User: The target is the GGDEF domain-containing protein from Holdemanella, possibly only one domain of it.
Target sequence: MTGILNRRSREKMIERVLNNKVSGMMCLVDCDKFKSINDMYGHMAGDEVIVAIAHTLQKSCRDKDVVMRLGGDEFVLFIPGVTERKCANAFFKRLFENLKQIQIESIKDHPIIMSLGACIYDGKEELTFDELYCRADMAMYQSKKVEGYSATIYKKK
Starting binder sequence: MEDYPEIRDPSGNVWYVVGYDPSPADLSGAELFLMRLDDDGEVASVRMVPDPSRRYRRQLRRAIARRRLR

In silico complex, binder last:
Amino acid sequence: MTGILNRRSREKMIERVLNNKVSGMMCLVDCDKFKSINDMYGHMAGDEVIVAIAHTLQKSCRDKDVVMRLGGDEFVLFIPGVTERKCANAFFKRLFENLKQIQIESIKDHPIIMSLGACIYDGKEELTFDELYCRADMAMYQSKKVEGYSATIYKKK
Amino acid sequence: MEDYPEIRDPSGNVWYVVGYDPSPADLSGAELFLMRLDDDGEVASVRMVPDPSRRYRRQLRRAIARRRLR
Repeated sequence: MTGILNRRSREKMIERVLNNKVSGMMCLVDCDKFKSINDMYGHMAGDEVIVAIAHTLQKSCRDKDVVMRLGGDEFVLFIPGVTERKCANAFFKRLFENLKQIQIESIKDHPIIMSLGACIYDGKEELTFDELYCRADMAMYQSKKVEGYSATIYKKK
Repeated sequence: MEDYPEIRDPSGNVWYVVGYDPSPADLSGAELFLMRLDDDGEVASVRMVPDPSRRYRRQLRRAIARRRLR
């Protein structure tokens, strides 16, 4: 459907990256009010949105980056080598500009707004996929509180 | 961030307006690039708001006016 490897294969790839202590950034990506798109325009329109998001994420990432769909409208990215907030913010800005360009005729003027939660992994801490995901998910919660495209980087308290 | 206008979201968080273009007089249809800092002064969040609310536009216009009086 989206050309993205299935969840299990990608989880194993990400687990291998973490086991080898490869530094980088994990991003959770979620479409705001995706249920509303399905409710208003039907599941075929929702599927078109998912395909468009997946293609945009793949085009915004390089071959060494990991793009994974968890299910529904939720995606995970792992971007090796992005370990500074400056680099993370540059990536988010480029991604927002690309996502803004998505146009789907069947949903008229309904904007496709995305929220991101990110966690930078420096390669030193002993973290599992689930622990890194949980940190990114906590950051995602903050992103969902505001309007527009939003990305939040996890900060350890 | 001293050089950037500030606006507040409904929860009271401060966002620095690090970009807004095009610039019609009432900022309607403007696209805002926003940045929120954490307690250490590091960038915690970034946003792009493609069609900002009247509330955000009003705050931004006021913040720009205040800065020109300095």
Everything here, structures and changes in binding alike, comes from a computer model's predictions; none of it was measured in a lab.
I wonder if you could help me understand the effect of V43W/S45Q/V46M on how well the binder recognises the target. In the starting binder, V43 sits in a loop, bonds through its backbone to the target's R85 and rests on N89. On the neighbouring strand, S45 hydrogen-bonds to the target's T152, and V46 nestles against N89, F92 and F96.

Advisor: Recognition is predicted to suffer, so the starting binder remains the template. W43 keeps the backbone bond to R85 but loses N89. Q45 reaches S150 as well as T152, and M46 adds K93. Meanwhile, the binder's V49 and Y56 both lose their contact with the target's E147. Perhaps the added bulk shifts the binder slightly, but the three substitutions can't be separated.

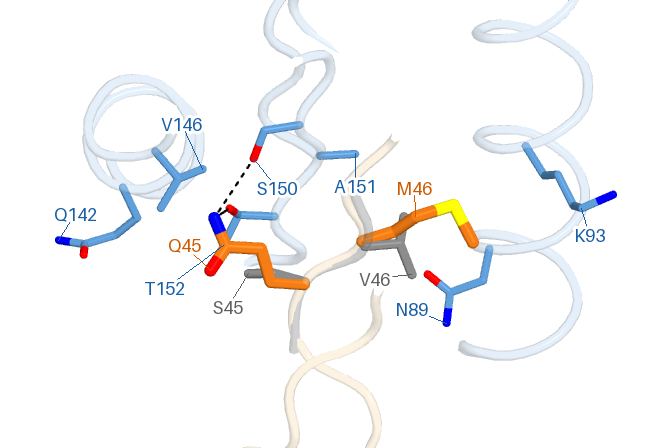
V46M and S45Q in close-up, old side chains gray and new ones orange, with target residues N89, K93, Q142, V146, S150, A151 and T152 in blue. Each close-up shows one of several predicted models, with close polar atoms joined by dashes; a bond that most other predictions lack is treated as absent in the text.

User: Does the E31A/R36Y/S45A variant retain less affinity for the target than the template? E31, on a binder strand, forms a salt bridge with the target's K100, though it also lies near the like-charged E97. R36 only grazes T152, and S45 hydrogen-bonds to that same T152.

Advisor: Yes, it is predicted to retain less, and the template stands. The model gives no reliable placement for this variant, so its new contacts can't be read. One plausible factor is that alanine at 31 has no charge to offer K100, but the round doesn't isolate it.

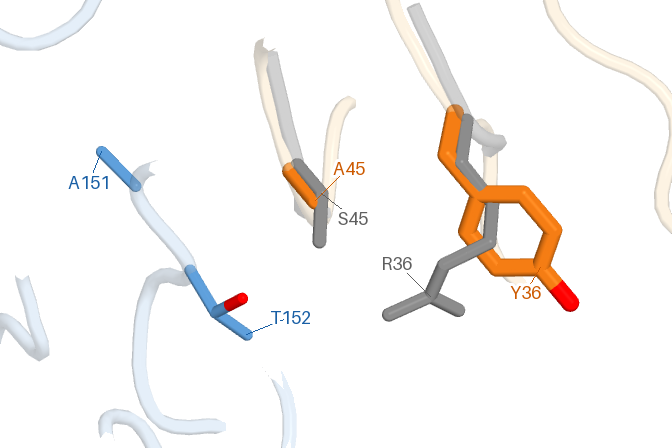
S45A and R36Y in close-up, with target residues A151 and T152.

User: Does W15T/R36W/V43Y render the binder less effective at binding the target? W15, on a binder strand, makes only slight contact with the target's V146, and R36 is just as marginal against T152. V43 has its backbone bond to R85 and its contact with N89.

Advisor: Yes, much less effective, according to the prediction. The template is unchanged. The docked arrangement is too uncertain to say what T15, W36 or Y43 would touch. The contacts being given up look too modest to account for so large a drop, and nothing here shows which substitution matters most.

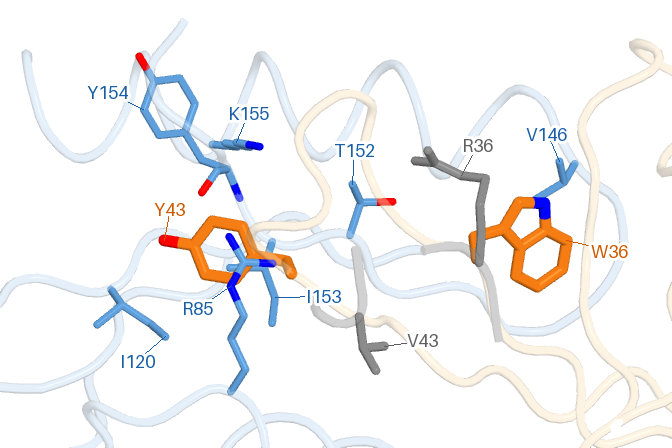
V43Y and R36W, with the variant laid onto the earlier design's pose, near target residues R85, I120, V146, T152, I153, Y154 and K155.

User: Would P10S/A44I/M48L leave the binder binding the target any differently from the template? P10 is in a loop with no steady target contact. A44 and M48 are on the strand that pairs with the target's edge: A44 through backbone bonds with I153, M48 through backbone bonds with Y149. M48's side chain also lies on F96, K100 and Y149.

Advisor: Yes, it is predicted to bind more strongly, and all three substitutions enter the template. Both backbone pairings survive. I44 now also covers part of K155, while L48 keeps F96 and Y149 but gives up K100. Nearby, S45 gains a bond to the backbone of A151 and E42 comes to rest on R85. The larger greasy side chain at 44 may help by covering more of the target, though credit can't be divided among the three.

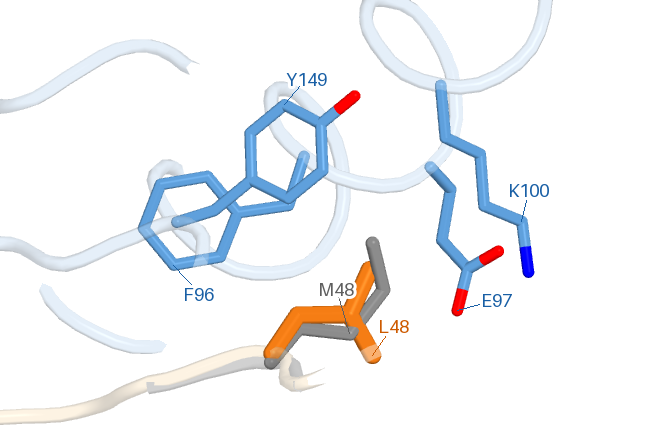
M48L in close-up, with target residues F96, E97, K100 and Y149.

User: I wonder if you could help me understand the effect of W15L, by itself, on how well the binder recognises the target. In the template, W15 still has only a light touch on V146.

Advisor: Recognition is predicted to suffer badly, and W15 stays. This is a single substitution, so the loss belongs to it. No dependable pose emerges for L15. Such a faint contact doesn't explain the size of the effect; W15 may matter more for holding the binder's own shape, since leucine is smaller and lacks the aromatic rings, but that is an inference.

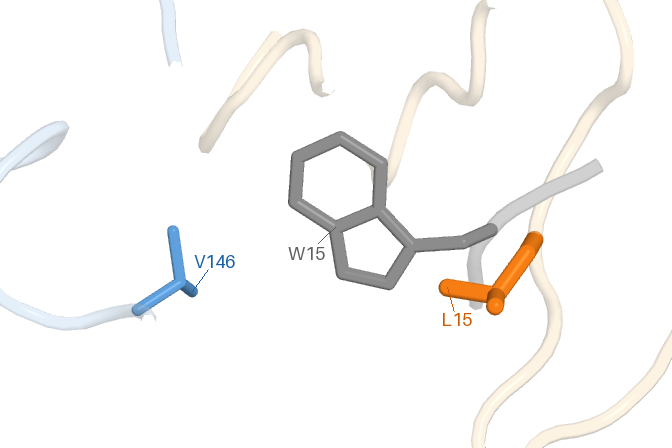
W15L in close-up, with target residue V146.

User: Does the F33E variant retain less affinity for the target than the template? F33 is on a binder strand, with its ring lying against the target's K93.

Advisor: No, it is predicted to hold more, and E33 joins the template. The acid forms a salt bridge with K93, where the phenylalanine offered only packing. Elsewhere, the binder's S53 gains a hydrogen bond to E147, and E31 no longer packs on K100. With nothing else substituted, the likeliest reason is simple: a negative side chain suits a lysine better than a greasy ring does.

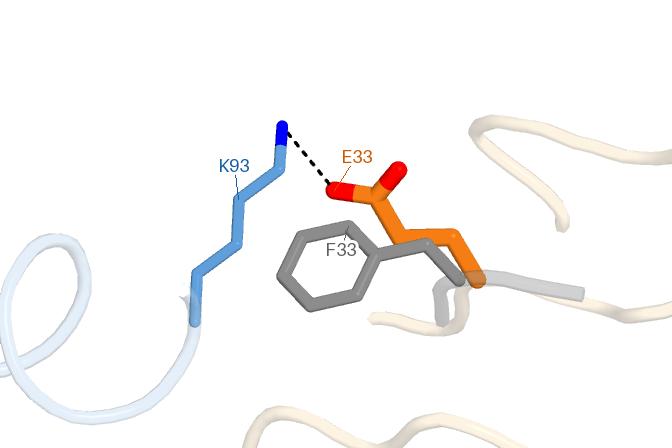
F33E in close-up, with target residue K93.

User: Does V43Y/S45I/L48W render the binder less effective at binding the target? At this point V43 rests on N89. S45 hydrogen-bonds to T152 and to the backbone of A151, and L48 covers F96 and Y149 while its backbone pairs with Y149.

Advisor: Yes, far less effective by the model's estimate, so the template is kept. The variant's position on the target can't be trusted, which leaves its new contacts unknown. All three side chains are larger than the ones they replace, so crowding along this closely paired strand is a reasonable suspicion, but no single residue can be blamed.

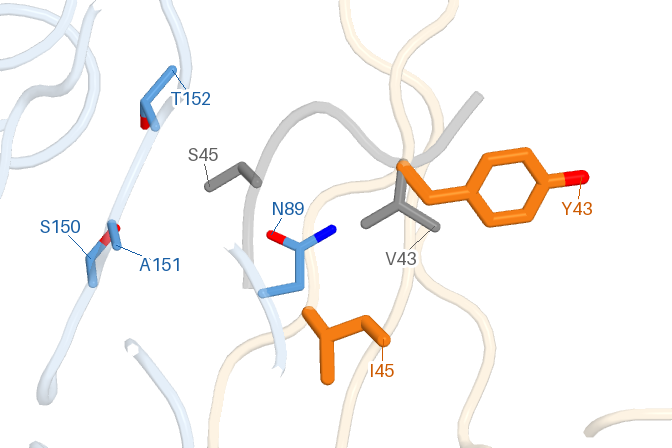
S45I and V43Y, with the variant laid onto the earlier design's pose, near target residues N89, S150, A151 and T152.

User: Would V43E/S45A/P50H leave the binder binding the target any differently from the template? V43 and S45 have the contacts just described, and P50, at the far end of the same strand, sits on the target's Y149.

Advisor: Yes, much more weakly, the model predicts. The template carries on unchanged. Again there is no settled pose to inspect. An acid at 43 might have been expected to suit the nearby R85, so charge matching alone doesn't forecast this result, and the contacts don't explain it.

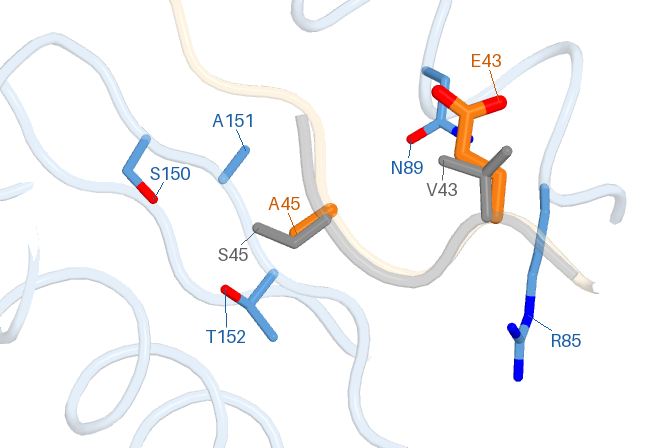
V43E and S45A, with the variant laid onto the earlier design's pose, near target residues R85, N89, S150, A151 and T152.

User: I wonder if you could help me understand the effect of L27F/M35Y/R47A on how well the binder recognises the target. L27, in a loop, and M35, on a strand, have no steady target contact. R47 lies along V146, Y149 and S150 and hydrogen-bonds to the backbone of E147.

Advisor: Recognition is predicted to improve, and the three substitutions are carried forward. Y35 packs on K93 and hydrogen-bonds to it, whereas F27 still touches nothing on the target. A47 keeps V146 and S150 but loses Y149 and the bond to E147. At the other end, D9 and S11 now pack on K145, and S10 bonds to its backbone. S45's bond to A151 and E42's contact with R85 disappear. Y35's polar, aromatic side chain probably helps at K93, but the gain belongs to the set.

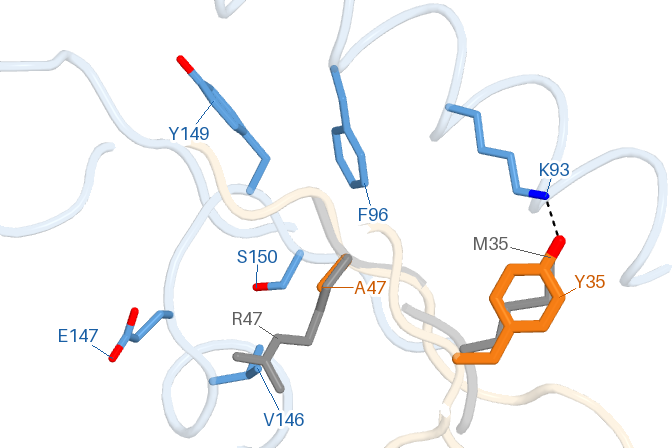
R47A and M35Y in close-up, with target residues K93, F96, V146, E147, Y149 and S150.

User: Does the G19A variant retain less affinity for the target than the template? G19 is on a binder strand, away from any steady contact with the target.

Advisor: No, it is predicted to retain about the same. The template keeps G19. A19 makes no steady contact either, so one extra methyl group out here seems to be of little consequence.

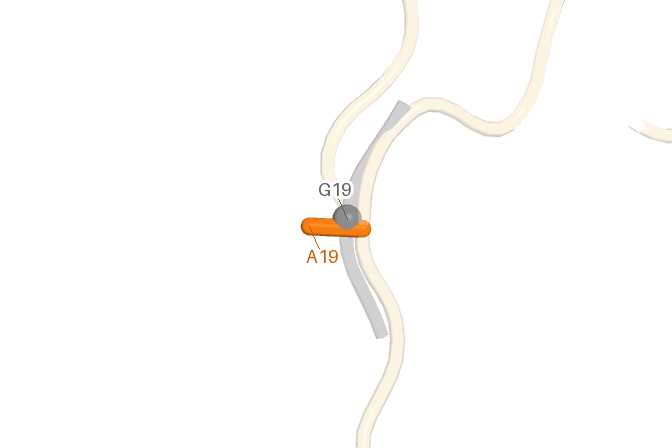
G19A in close-up, where no target residue is close enough to be drawn.

User: Does N13R render the binder less effective at binding the target? N13 lies on a binder strand and only skims the target's Q142 and K145.

Advisor: No; it is predicted to be about equally effective, and N13 remains in the template. R13 does make more contacts: it hydrogen-bonds to both the side chain and the backbone of Q142 and packs on Q142 and K145. Those additions bring no predicted gain, possibly because arginine's positive charge sits poorly beside K145. More contacts need not mean stronger binding.

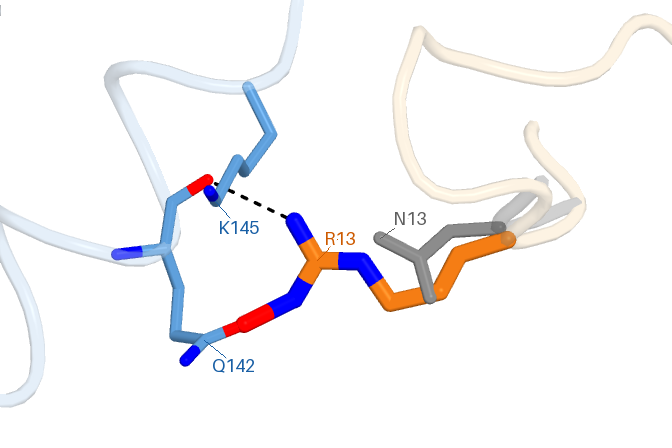
N13R in close-up, with target residues Q142 and K145.

User: Would E42R/A47L/L48N leave the binder binding the target any differently from the template? E42, in a loop, brushes R85. A47 packs on V146 and S150. L48 covers F96, and its backbone pairs with Y149.

Advisor: Yes, far more weakly, as predicted, and none of the three is adopted. The variant's placement is too unsure to list contacts. Asparagine at 48 would put a polar group where leucine met the greasy ring of F96, which may contribute, but the other two substitutions could matter just as much.

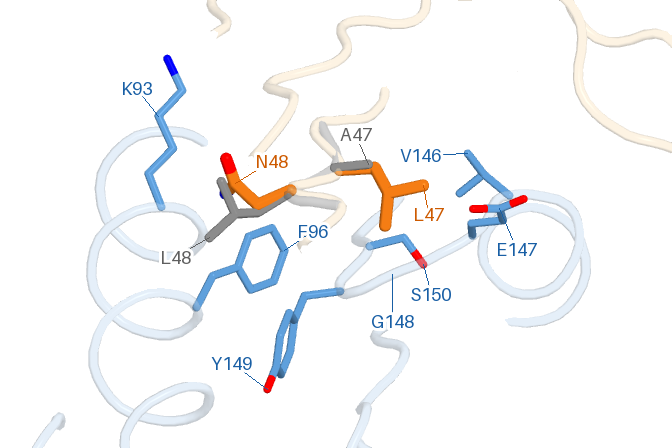
L48N and A47L, with the variant laid onto the earlier design's pose, near target residues K93, F96, V146, E147, G148, Y149 and S150.

User: I wonder if you could help me understand the effect of S53H on how well the binder recognises the target. S53 is in the loop before the binder's helix, and it hydrogen-bonds to the target's E147 through both its backbone and its side chain.

Advisor: Recognition is predicted to suffer severely, so S53 stays. H53 has no steady contact with the target. A47 also loses V146 and Y56 loses E147, while S11 gains a hydrogen bond to K145 that doesn't make up for it. Since this is the only substitution, the drop is its own; histidine's bulk probably fits poorly where the small serine did.

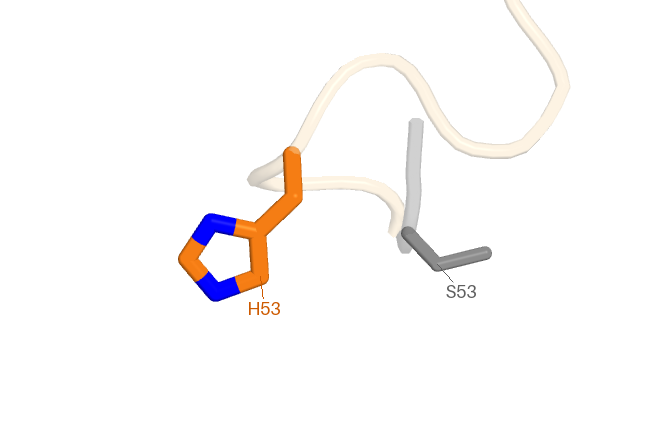
S53H, with the old binder laid onto the new pose and no target residue close enough to be drawn.

User: Does the S11A/S45A/D51R variant retain less affinity for the target than the template? S11, in a loop, packs on K145. S45 packs on T152 and hydrogen-bonds to it. D51, in another loop, has no steady target contact.

Advisor: No, it is predicted to hold about as much, and the template isn't replaced. A11 still packs on K145 and A45 on T152, though the hydrogen bond to T152 is gone. R51 only grazes E147. I44 gains contact with I153, while V43's backbone bond to R85 is lost. In this setting, the small side chains' packing seems to be enough without their hydroxyls.

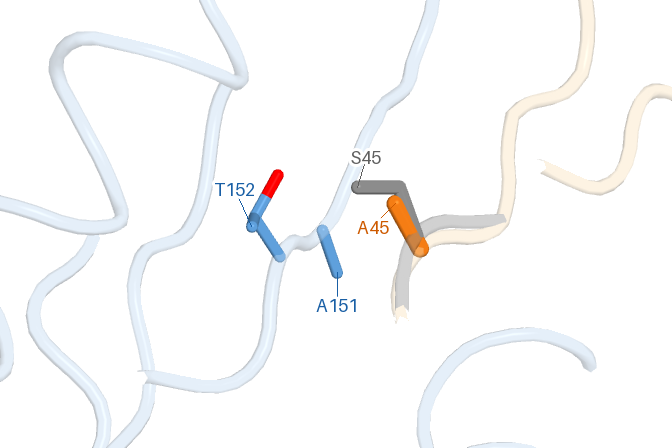
S45A in close-up, with target residues A151 and T152.

User: Does N13R/W15L/D39E render the binder less effective at binding the target? N13 skims Q142 and K145, W15 now packs on V146, and D39, in a loop, lightly touches K155.

Advisor: Yes, much less effective, on the model's prediction, and the template holds. No believable pose is available for the new side chains. N13R was neutral alone and W15L was very damaging alone, so losing the tryptophan is the likeliest cause. What D39E adds can't be told.

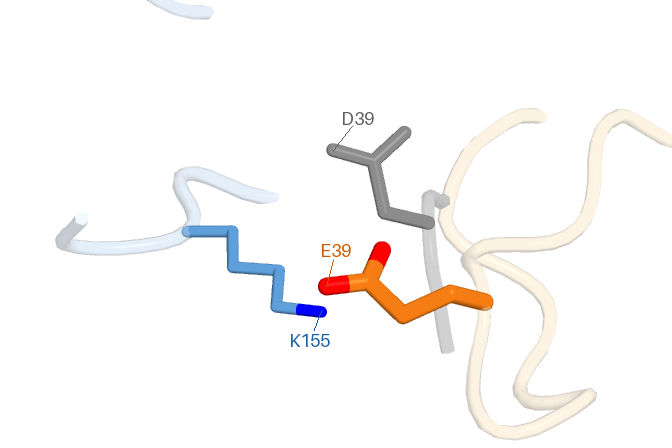
D39E in close-up, with target residue K155.

User: Would N13R/S45A/R62A leave the binder binding the target any differently from the template? N13 and S45 have the contacts already given, and R62, on the binder's helix, has no steady contact with the target.

Advisor: No, essentially no differently, according to the prediction, so the template stays as it is. R13 packs on Q142, A45 keeps T152 without the hydrogen bond, and A62 touches nothing on the target. The binder's R36 gains a hydrogen bond to Q142 and I44 gains I153, while V43's backbone bond to R85 goes. These small gains and losses appear to balance.

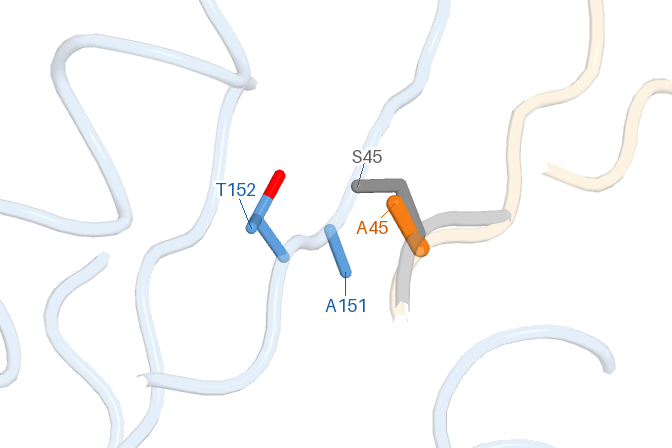
S45A in close-up, with target residues A151 and T152.

User: I wonder if you could help me understand the effect of W15F/E31P/V43L on how well the binder recognises the target. W15 packs on V146, E31 has its salt bridge with K100 despite E97 nearby, and V43 bonds to R85 through its backbone.

Advisor: Recognition is predicted to suffer greatly, and all three original residues are kept. F15 still packs on V146, and L43 gains N89 but loses the R85 bond. P31 has no steady target contact. Proline carries no charge to pair with K100, which may be part of the loss, though the three can't be disentangled.

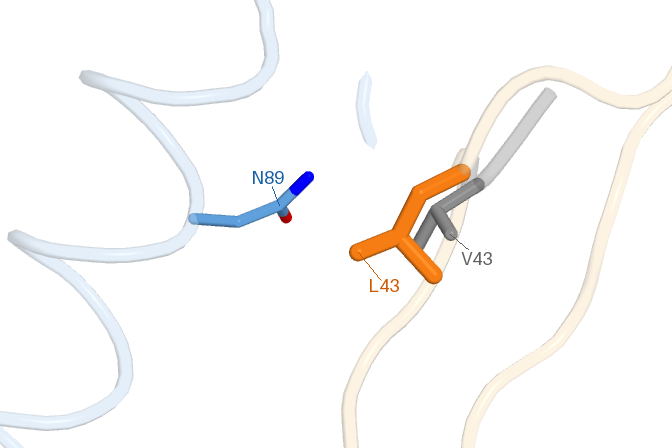
V43L in close-up, with target residue N89.

User: Does the D9E/N13P/E33D variant retain less affinity for the target than the template? D9, on the binder's first strand, packs on K145 and V146. N13 skims Q142 and K145, and E33 has its salt bridge with K93.

Advisor: Yes, it is predicted to retain less, and the template is kept. E9 holds on to K145 but not V146, P13 has no steady contact, and D33 loses the salt bridge. S10 and S11 also let go of K145, and V43 of R85. Aspartate is one carbon shorter than glutamate, so it may simply fall short of K93, but the loss is shared by three substitutions.

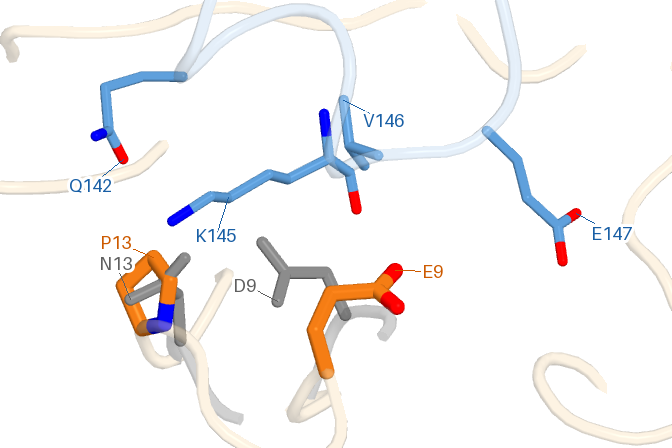
D9E and N13P in close-up, with target residues Q142, K145, V146 and E147.

User: Which design is the overall best, then?

Advisor: The template set in round 9. It differs from the starting binder by P10S, L27F, F33E, M35Y, A44I, R47A and M48L, and is predicted to bind far better.
Final binder sequence: MEDYPEIRDSSGNVWYVVGYDPSPADFSGAELELYRLDDDGEVISVALVPDPSRRYRRQLRRAIARRRLR

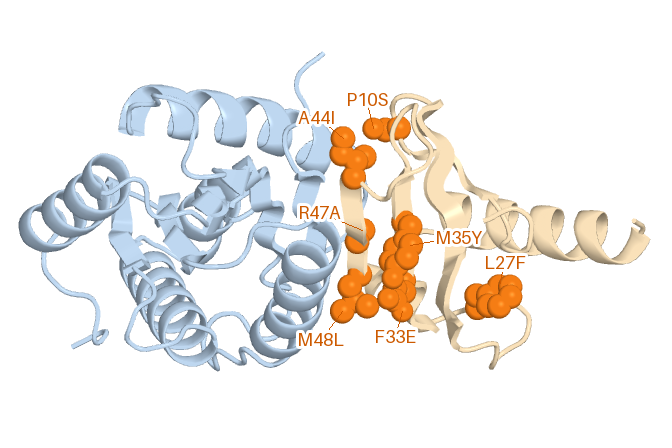
The whole final complex, with the target pale blue, the binder pale orange, and the side chains that differ from the start shown as orange spheres.

User: What does this target want from a binder?

Advisor: The predictions favor a strand that pairs with the target's edge from Y149 to I153, flanked by acids that meet its lysines. Along that strand, the backbones of I44, V46 and L48 pair with I153, A151 and Y149. Greasy side chains suit 46 and 48, which face F96, with V46 also meeting N89 and F92. Isoleucine at 44 and alanine at 47 arrived in winning sets, so their own shares are unproven.

For the lysines, glutamate at 33 has the clearest support, through K93. E31 pairs with K100, and D38 and D40 with K155; keeping those acids is sensible, though 31 was changed only alongside other residues, and 38 and 40 never were. Y35 adds a polar, aromatic partner for K93.

W15 and S53 are the positions to protect: W15L and S53H are each very damaging alone. Valine is the safest choice at 43, since every round that replaced it was predicted to be worse, always in company. S45 is more forgiving: alanine was neutral in two later sets, while larger residues appeared only in losing ones. N13R and G19A changed little.

What to avoid, then, is bulk at 53, loss of the tryptophan at 15, and giving up the acid at 33. Be wary, too, of large side chains along the pairing strand, and of counting new contacts as proof of better binding.